Scientist: The target is a bacterial winged helix-turn-helix transcriptional regulator: MLDEQEINRLAETFKVLGDPTRIKILSALATEELCVCDLAAALELSVSAVSHQLRVLKGARLVKYRREGKNIFYSLDDEHVISLFRLALEHVRHN

The starting design is a 65-residue minibinder: SDEELLDKIKELKEDVEKVIDNIFDELEANPGNRRVRRIFKRWRERFEELVEAFEEMIEELEAAM

The two are predicted to dock like this:
């Protein structure tokens, strides 16, 4: 049965994805790993604005990162997005 | 209550539909980008399947009410 907590968790993720700027960030990350500065330059946004968006995306597990020296590189968490979809569909159909 | 569940599912369906639209817009903006097309088309297809599942659930709940 799809319960209220599961609906709320899904809603949080899809509301994060409902922002076109976040979709543009994810589009840029689909092509290659990028640091905050590269994303800011590509999207013509401030570093602070992109950093904020990346924190939101990371909290929703839509992006992942790795550290290389002093730099942090972000990439899509494509496997988690697909797993979240499969879990969501299973809960809807299981009702 | 069934009414509260129905309202939340309808709102969730609308949220997913908005994401599908955003993905479609981004795909149109990047028609030559092979990696974006592969990943975002897959996401869009999965989310469309989820919308269909929500539509079925909404019909069942409304019929029961």
């Amino acid at each position: 049965m799809l319960d209220e907590q599961e609906i709320n968790r899904l809603a949080e993720t899809f509301k994060v994805l409902g922002d076109p700027t976040r979709i543009k960030i994810l589009s840029a990350l689909a092509t290659e790993e990028l640091c905050v500065c590269d994303l800011a330059a590509a999207l013509e946004l401030s570093v602070s604005a992109v950093s904020h968006q990346l924190r939101v995306l990371k909290g929703a597990r839509l992006v992942k990162y790795r550290r290389e020296g002093k730099n942090i590189f972000y990439s899509l968490d494509d496997e988690h997005v697909i797993s979240l979809f499969r879990l969501a569909l299973e809960h809807v159909r299981h009702n | 209550s069934d009414e509260e569940l129905l309202d939340k599912i309808k709102e969730l369906k609308e949220d997913v539909e908005k994401v599908i639209d955003n993905i479609f817009d981004e795909l149109e903006a990047n028609p030559g980008n092979r990696r974006v097309r592969r990943i975002f088309k897959r996401w869009r297809e999965r989310f469309e399947e989820l919308v269909e599942a929500f539509e079925e659930m909404i019909e069942e709940l409304e019929a029961a009410m």

Where do they meet?

Colleague: Binder helix 1 runs along the target from E4 past F14 to S27. Helix 2 returns from target A30 across L76, F85 and V92. All structures and shifts in binding here are computed; none comes from measurement.

Scientist: What does the binder change V16->A do?

Colleague: V16, in helix 1, rests against target F14. The change is predicted to strengthen binding, and this becomes the working design. Alanine still touches F14, and binder L12 and D15 now reach it too. A smaller side chain probably lets the helix settle closer around the ring.

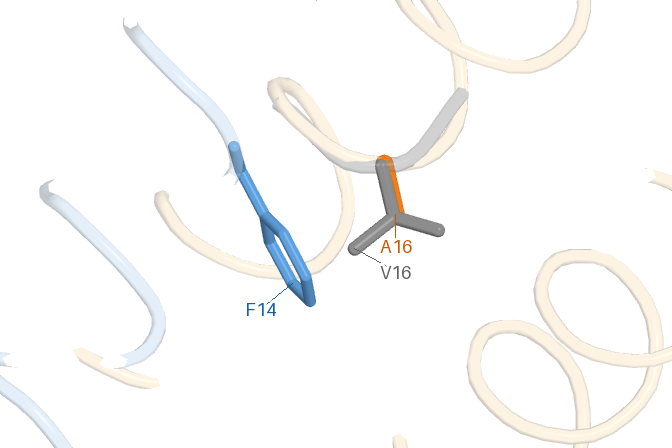
V16->A beside target F14, with the old side chain gray, the new one orange and the target blue. Only one of the repeated predictions is pictured each time, with dashes for its possible hydrogen bonds; some don't hold up in repeat predictions, and the text doesn't count them.

Scientist: And R35->N, in helix 2?

Colleague: R35 only grazes target A30 and T31. The design ranks about level, so arginine stays. Asparagine grazes the same residues, suggesting that little depends on this side chain.

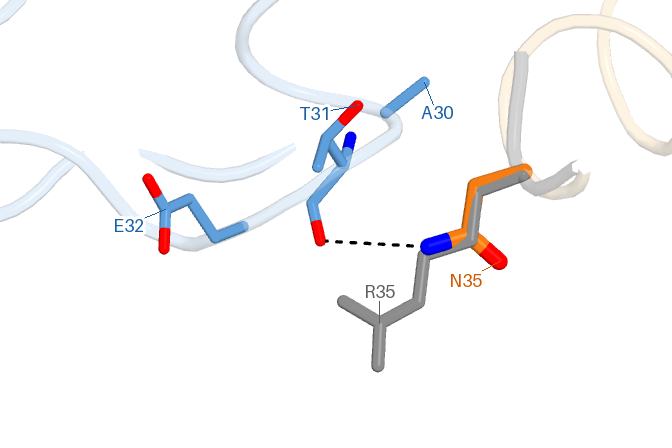
R35->N near target A30, T31 and E32.

Scientist: What about F40->W?

Colleague: F40, in helix 2, lies against target I23, L26 and S27. Predicted binding is essentially unchanged, and F40 stays. Tryptophan keeps those partners and hydrogen-bonds to S27, so a larger ring seems to fit without adding much.

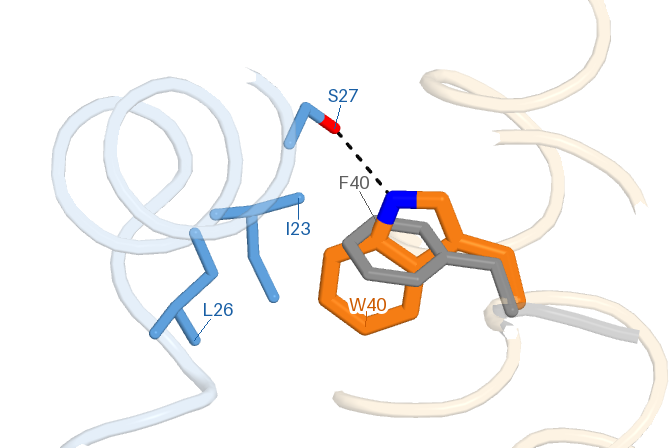
F40->W with target I23, L26 and S27.

Scientist: How do D15->G, N22->Q and R42->H fare together?

Colleague: In helix 1, D15 touches target F14 and forms a salt bridge with K15, while N22 hydrogen-bonds to the target backbone at L17 and G18. In helix 2, R42 pairs with target D78. The design ranks far lower and is dropped. Both salt bridges go, glycine hardly reaches F14, and glutamine trades the backbone bonds for packing. Glycine may also destabilize the helix, but the causes cannot be separated.

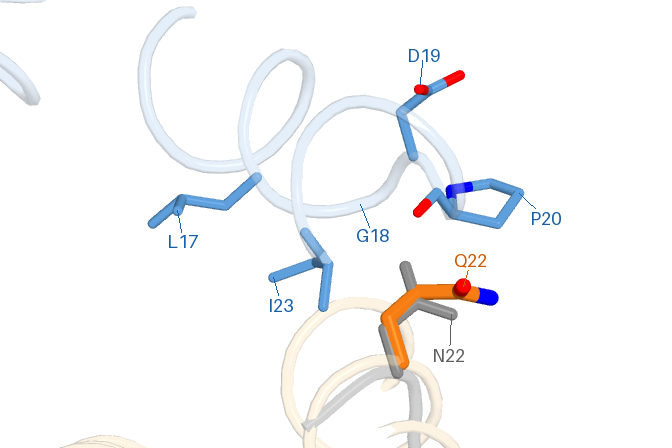
N22->Q with target L17, G18, D19, P20 and I23.

Scientist: And D15->L, R46->L and M57->E?

Colleague: D15 has its salt bridge to target K15; in helix 2, R46 touches target F85 and M57 touches V92. This design comes out ahead in the prediction, and all three changes carry forward. L15 covers target A11, F14 and K15, L46 meets I82 and F85, and E57 shifts to M1. The leucines plausibly suit these largely nonpolar surfaces, though no change earns the credit alone.

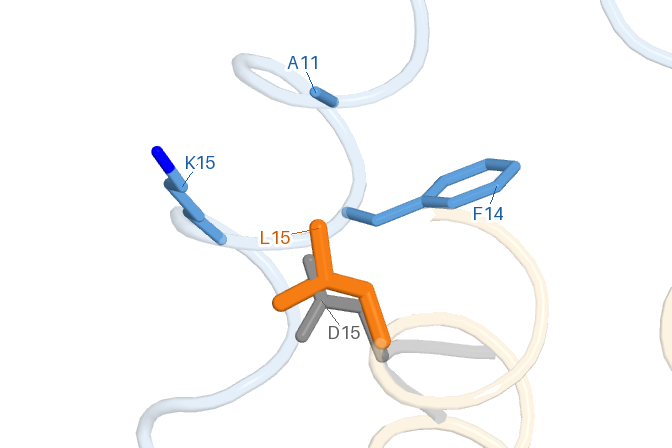
D15->L with target A11, F14 and K15.

Scientist: What happens with L15->F and F47->W?

Colleague: L15 spans target A11, F14 and K15, and F47, in helix 2, meets target F14, L17 and F85. The pair is predicted to weaken binding greatly and is discarded. F15 loses A11, while W47 keeps the same partners. Larger rings may crowd target F14, but the contacts alone hardly explain so large a drop.

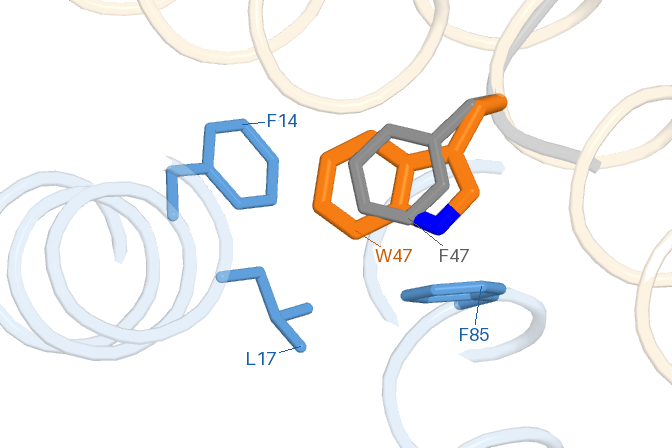
F47->W with target F14, L17 and F85.

Scientist: What of L5->Y and E26->L, at opposite ends of helix 1?

Colleague: L5 touches target M1. E26 lies against target I23, with a salt bridge to K24 and a hydrogen bond to S27. The result ranks higher and becomes the working design. Tyrosine reaches target M1, L2 and I7 and hydrogen-bonds to the L2 backbone. Leucine gives up the polar bonds but still covers I23 and S27. Either tyrosine's reach or having less charge to bury could account for the gain.

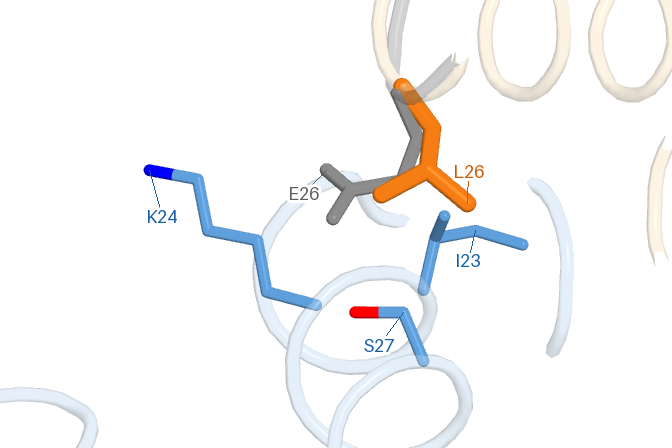
E26->L with target I23, K24 and S27.

Scientist: And E3->Q, K8->A and E60->K?

Colleague: K8, in helix 1, pairs with target E4 and touches I7; E3 and E60, near the binder's ends, make no lasting contact. The prediction is a near tie, and none is kept. Alanine retains I7, and the other two remain off the target. The salt bridge looks dispensable.

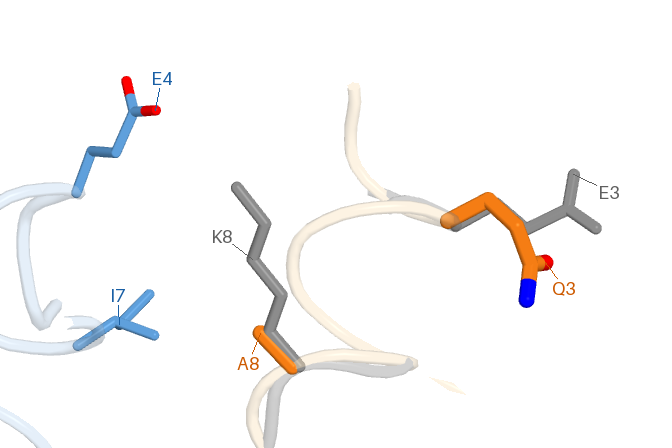
K8->A and E3->Q, shown with target E4 and I7.

Scientist: How about I39->T, R42->E and F47->Y, all in helix 2?

Colleague: I39 sits on target A30 and L76, R42 on I82 near R86, and F47 on F14, L17 and F85. The design scores below the working design and is set aside. Threonine only skims its neighbors, glutamate lies near the negative target D78, and tyrosine keeps the ring's contacts. Looser packing and charge repulsion are plausible costs.

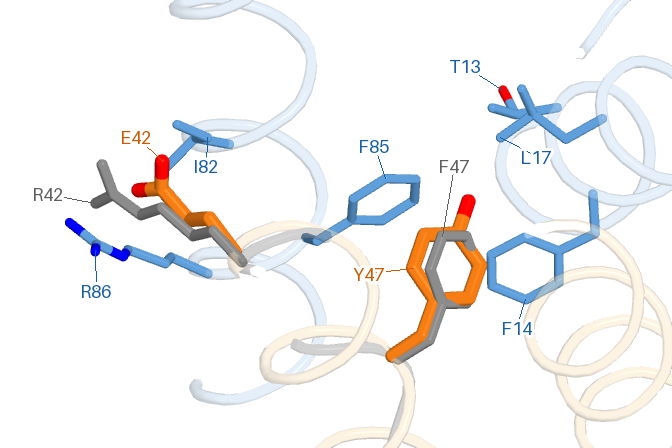
F47->Y and R42->E with target F14, L17, I82, F85 and R86.

Scientist: What do E3->R and L26->V do?

Colleague: E3 is off the interface, and binder L26 touches target I23 and S27. The ranking hardly moves, so neither is adopted. Arginine finds no partner and valine keeps both, so a smaller nonpolar side chain apparently suffices.

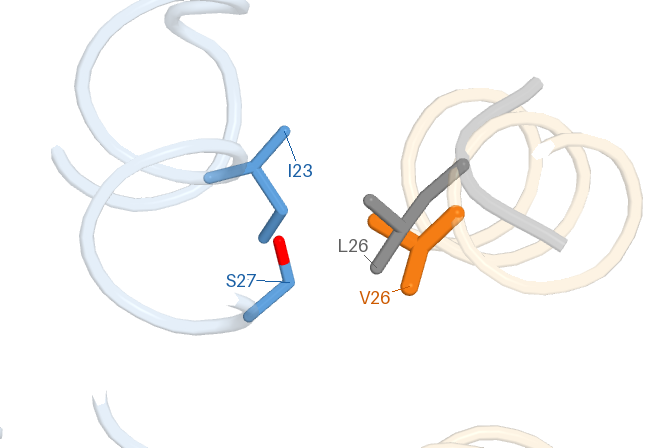
L26->V with target I23 and S27.

Scientist: And R35->K?

Colleague: In the working design, R35 touches target A30 and T31 and hydrogen-bonds to the A30 backbone. The two designs rank about equally, and arginine remains. Lysine only rests against A30, which suggests the hydrogen bond contributes little.

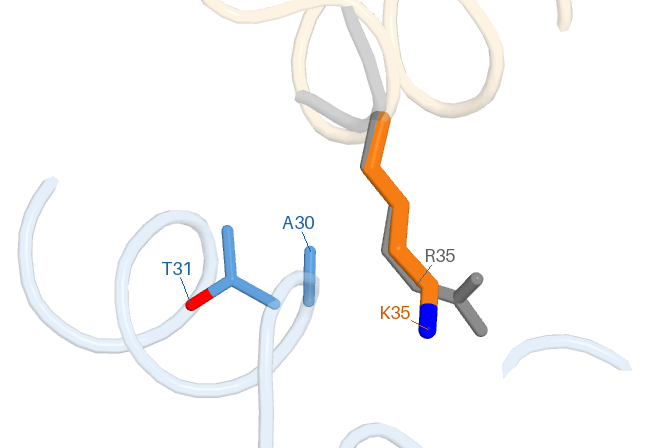
R35->K with target A30 and T31.

Scientist: What about V19->Q with R35->I?

Colleague: V19, midway along helix 1, nestles against target F14 and L17, and R35 contacts A30 and T31. This design is predicted to bind much more weakly and is dropped. Glutamine hydrogen-bonds to the target backbone at F14 and G18, but binder N22 loses its own backbone bonds. Isoleucine touches only T31. Since position 35 tolerates other changes, the likelier cause is a longer, polar residue at 19 disturbing N22.

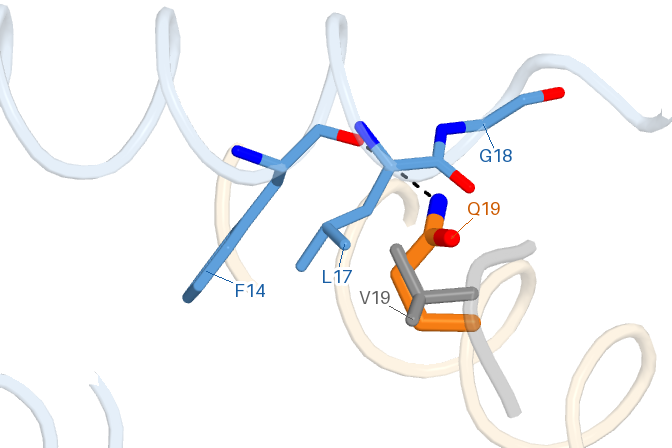
V19->Q with target F14, L17 and G18.

Scientist: And R35->H with F40->Y?

Colleague: R35 again contacts target A30 and T31, while F40 lies on target L26 and S27. The design comes out far behind in the prediction, so neither stays. Histidine keeps only T31. Tyrosine bonds to the S27 backbone but leaves target L26, and binder I39 loses L76. Tryptophan fits here in an earlier design, so the hydroxyl is more suspect than bulk.

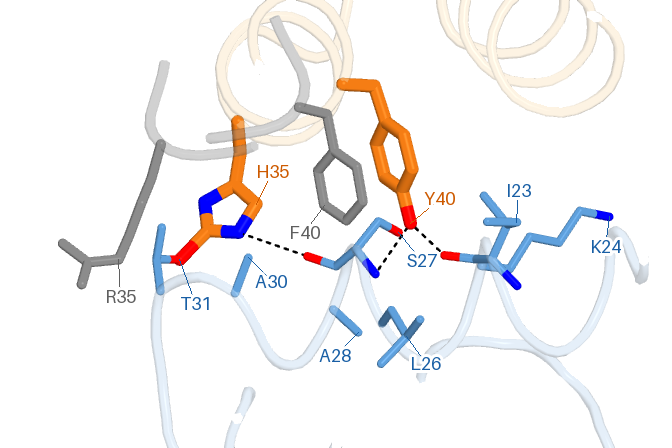
F40->Y and R35->H with target L26, S27, A30 and T31.

Scientist: How do Y5->S, A53->T and F54->I compare?

Colleague: Y5 covers target M1, L2 and I7; late in helix 2, A53 touches target R93 and F54 touches V92. The design ranks lower and is not kept. Serine and isoleucine both lose hold of the target, while threonine meets V92. Replacing the two rings probably sacrifices reach at this end of the interface.

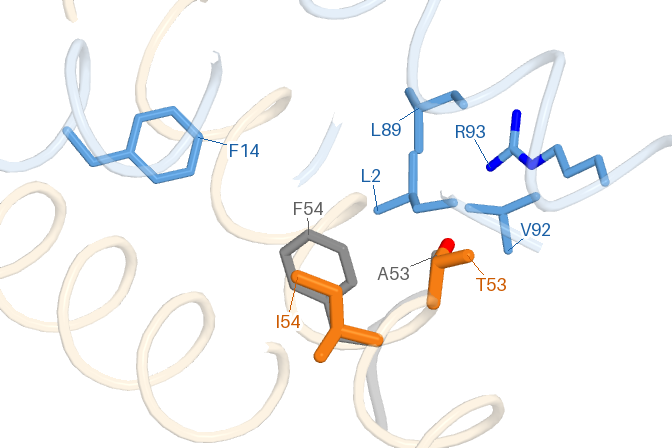
A53->T and F54->I with target L89, V92 and R93.

Scientist: What about L12->V with F47->Y?

Colleague: L12, in helix 1, sits among target I7, L10, A11 and F14; F47 meets F14, L17 and F85. The pair scores far below the working design, which stands. Valine no longer reaches L10, and tyrosine loses L17. An underfilled pocket and a hydroxyl in nonpolar surroundings could both contribute.

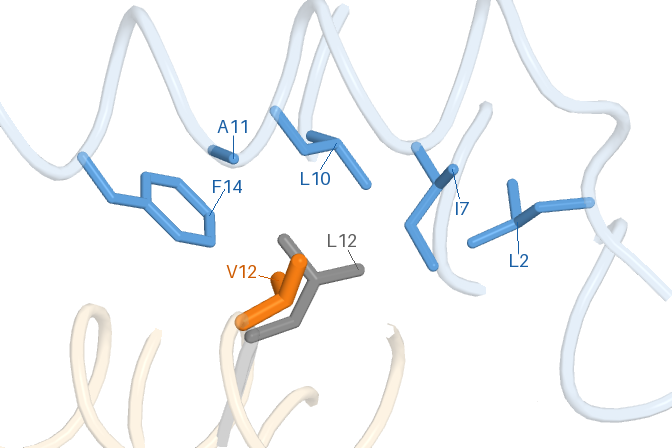
L12->V with target I7, L10, A11 and F14.

Scientist: And K8->R with L12->K?

Colleague: K8 contacts target E4 and I7, and L12 fills that same pocket. These changes are predicted to weaken binding sharply and are discarded. Arginine makes no lasting contact, lysine merely brushes I7 and F14, and binder Y5 loses target L2 and I7. Position 8 accepts alanine, so the likelier problem is a charge in the nonpolar pocket.

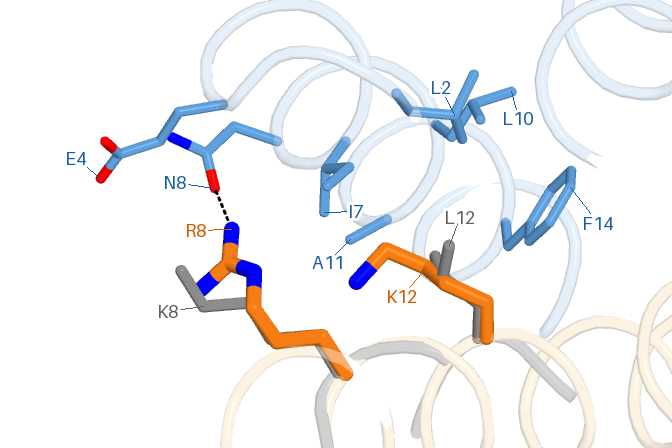
L12->K and K8->R with target E4, I7, L10, A11 and F14.

Scientist: What do R35->H and E57->K give?

Colleague: R35 contacts target A30 and T31, and E57 now only grazes target M1 and V92. The design ranks about the same and is not adopted. Histidine touches T31 and lysine rests on V92. Histidine seems tolerated, which points toward F40->Y as the cause of the earlier drop.

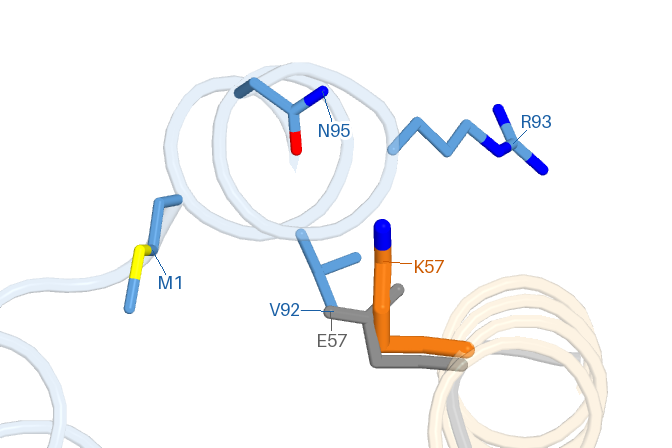
E57->K with target M1, V92 and R93.

Scientist: Which design is best overall?

Colleague: The working design, carrying L5->Y, D15->L, V16->A, E26->L, R46->L and M57->E. It ranks far higher than the start, and its interface is predicted with confidence.

Its sequence is: SDEEYLDKIKELKELAEKVIDNIFDLLEANPGNRRVRRIFKRWRELFEELVEAFEEEIEELEAAM

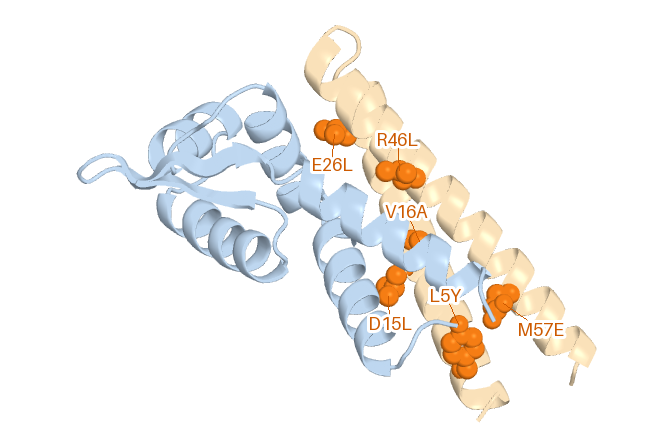
The final complex, with the target pale blue, the binder pale orange and side chains that differ from the start as orange spheres.

Scientist: So what does this target want from a binder?

Colleague: The predictions favor a closely fitted nonpolar cluster around target F14: leucine at binder positions 12 and 15, valine at 19, phenylalanine at 47, and a small alanine at 16, the only gain traced to a single change. Beside it, they favor asparagine at 22 bonding to the target backbone.

They also favor designs with tyrosine at 5 reaching the target's N-terminus, leucine or valine at 26, and I39, F40 or W40, L46 and F54 along helix 2, though most of that evidence comes from combined changes. Binder W43 and L50 make broad contacts but are never varied. Positions 3, 35, 57 and 60 look permissive, and the salt bridges from 8, 15 and 26 seem expendable.

The predictions disfavor designs with a shorter or charged residue at 12, glycine at 15, glutamine at 19 or 22, larger rings around target F14, tyrosine at 40 or 47, or a negative charge beside target D78.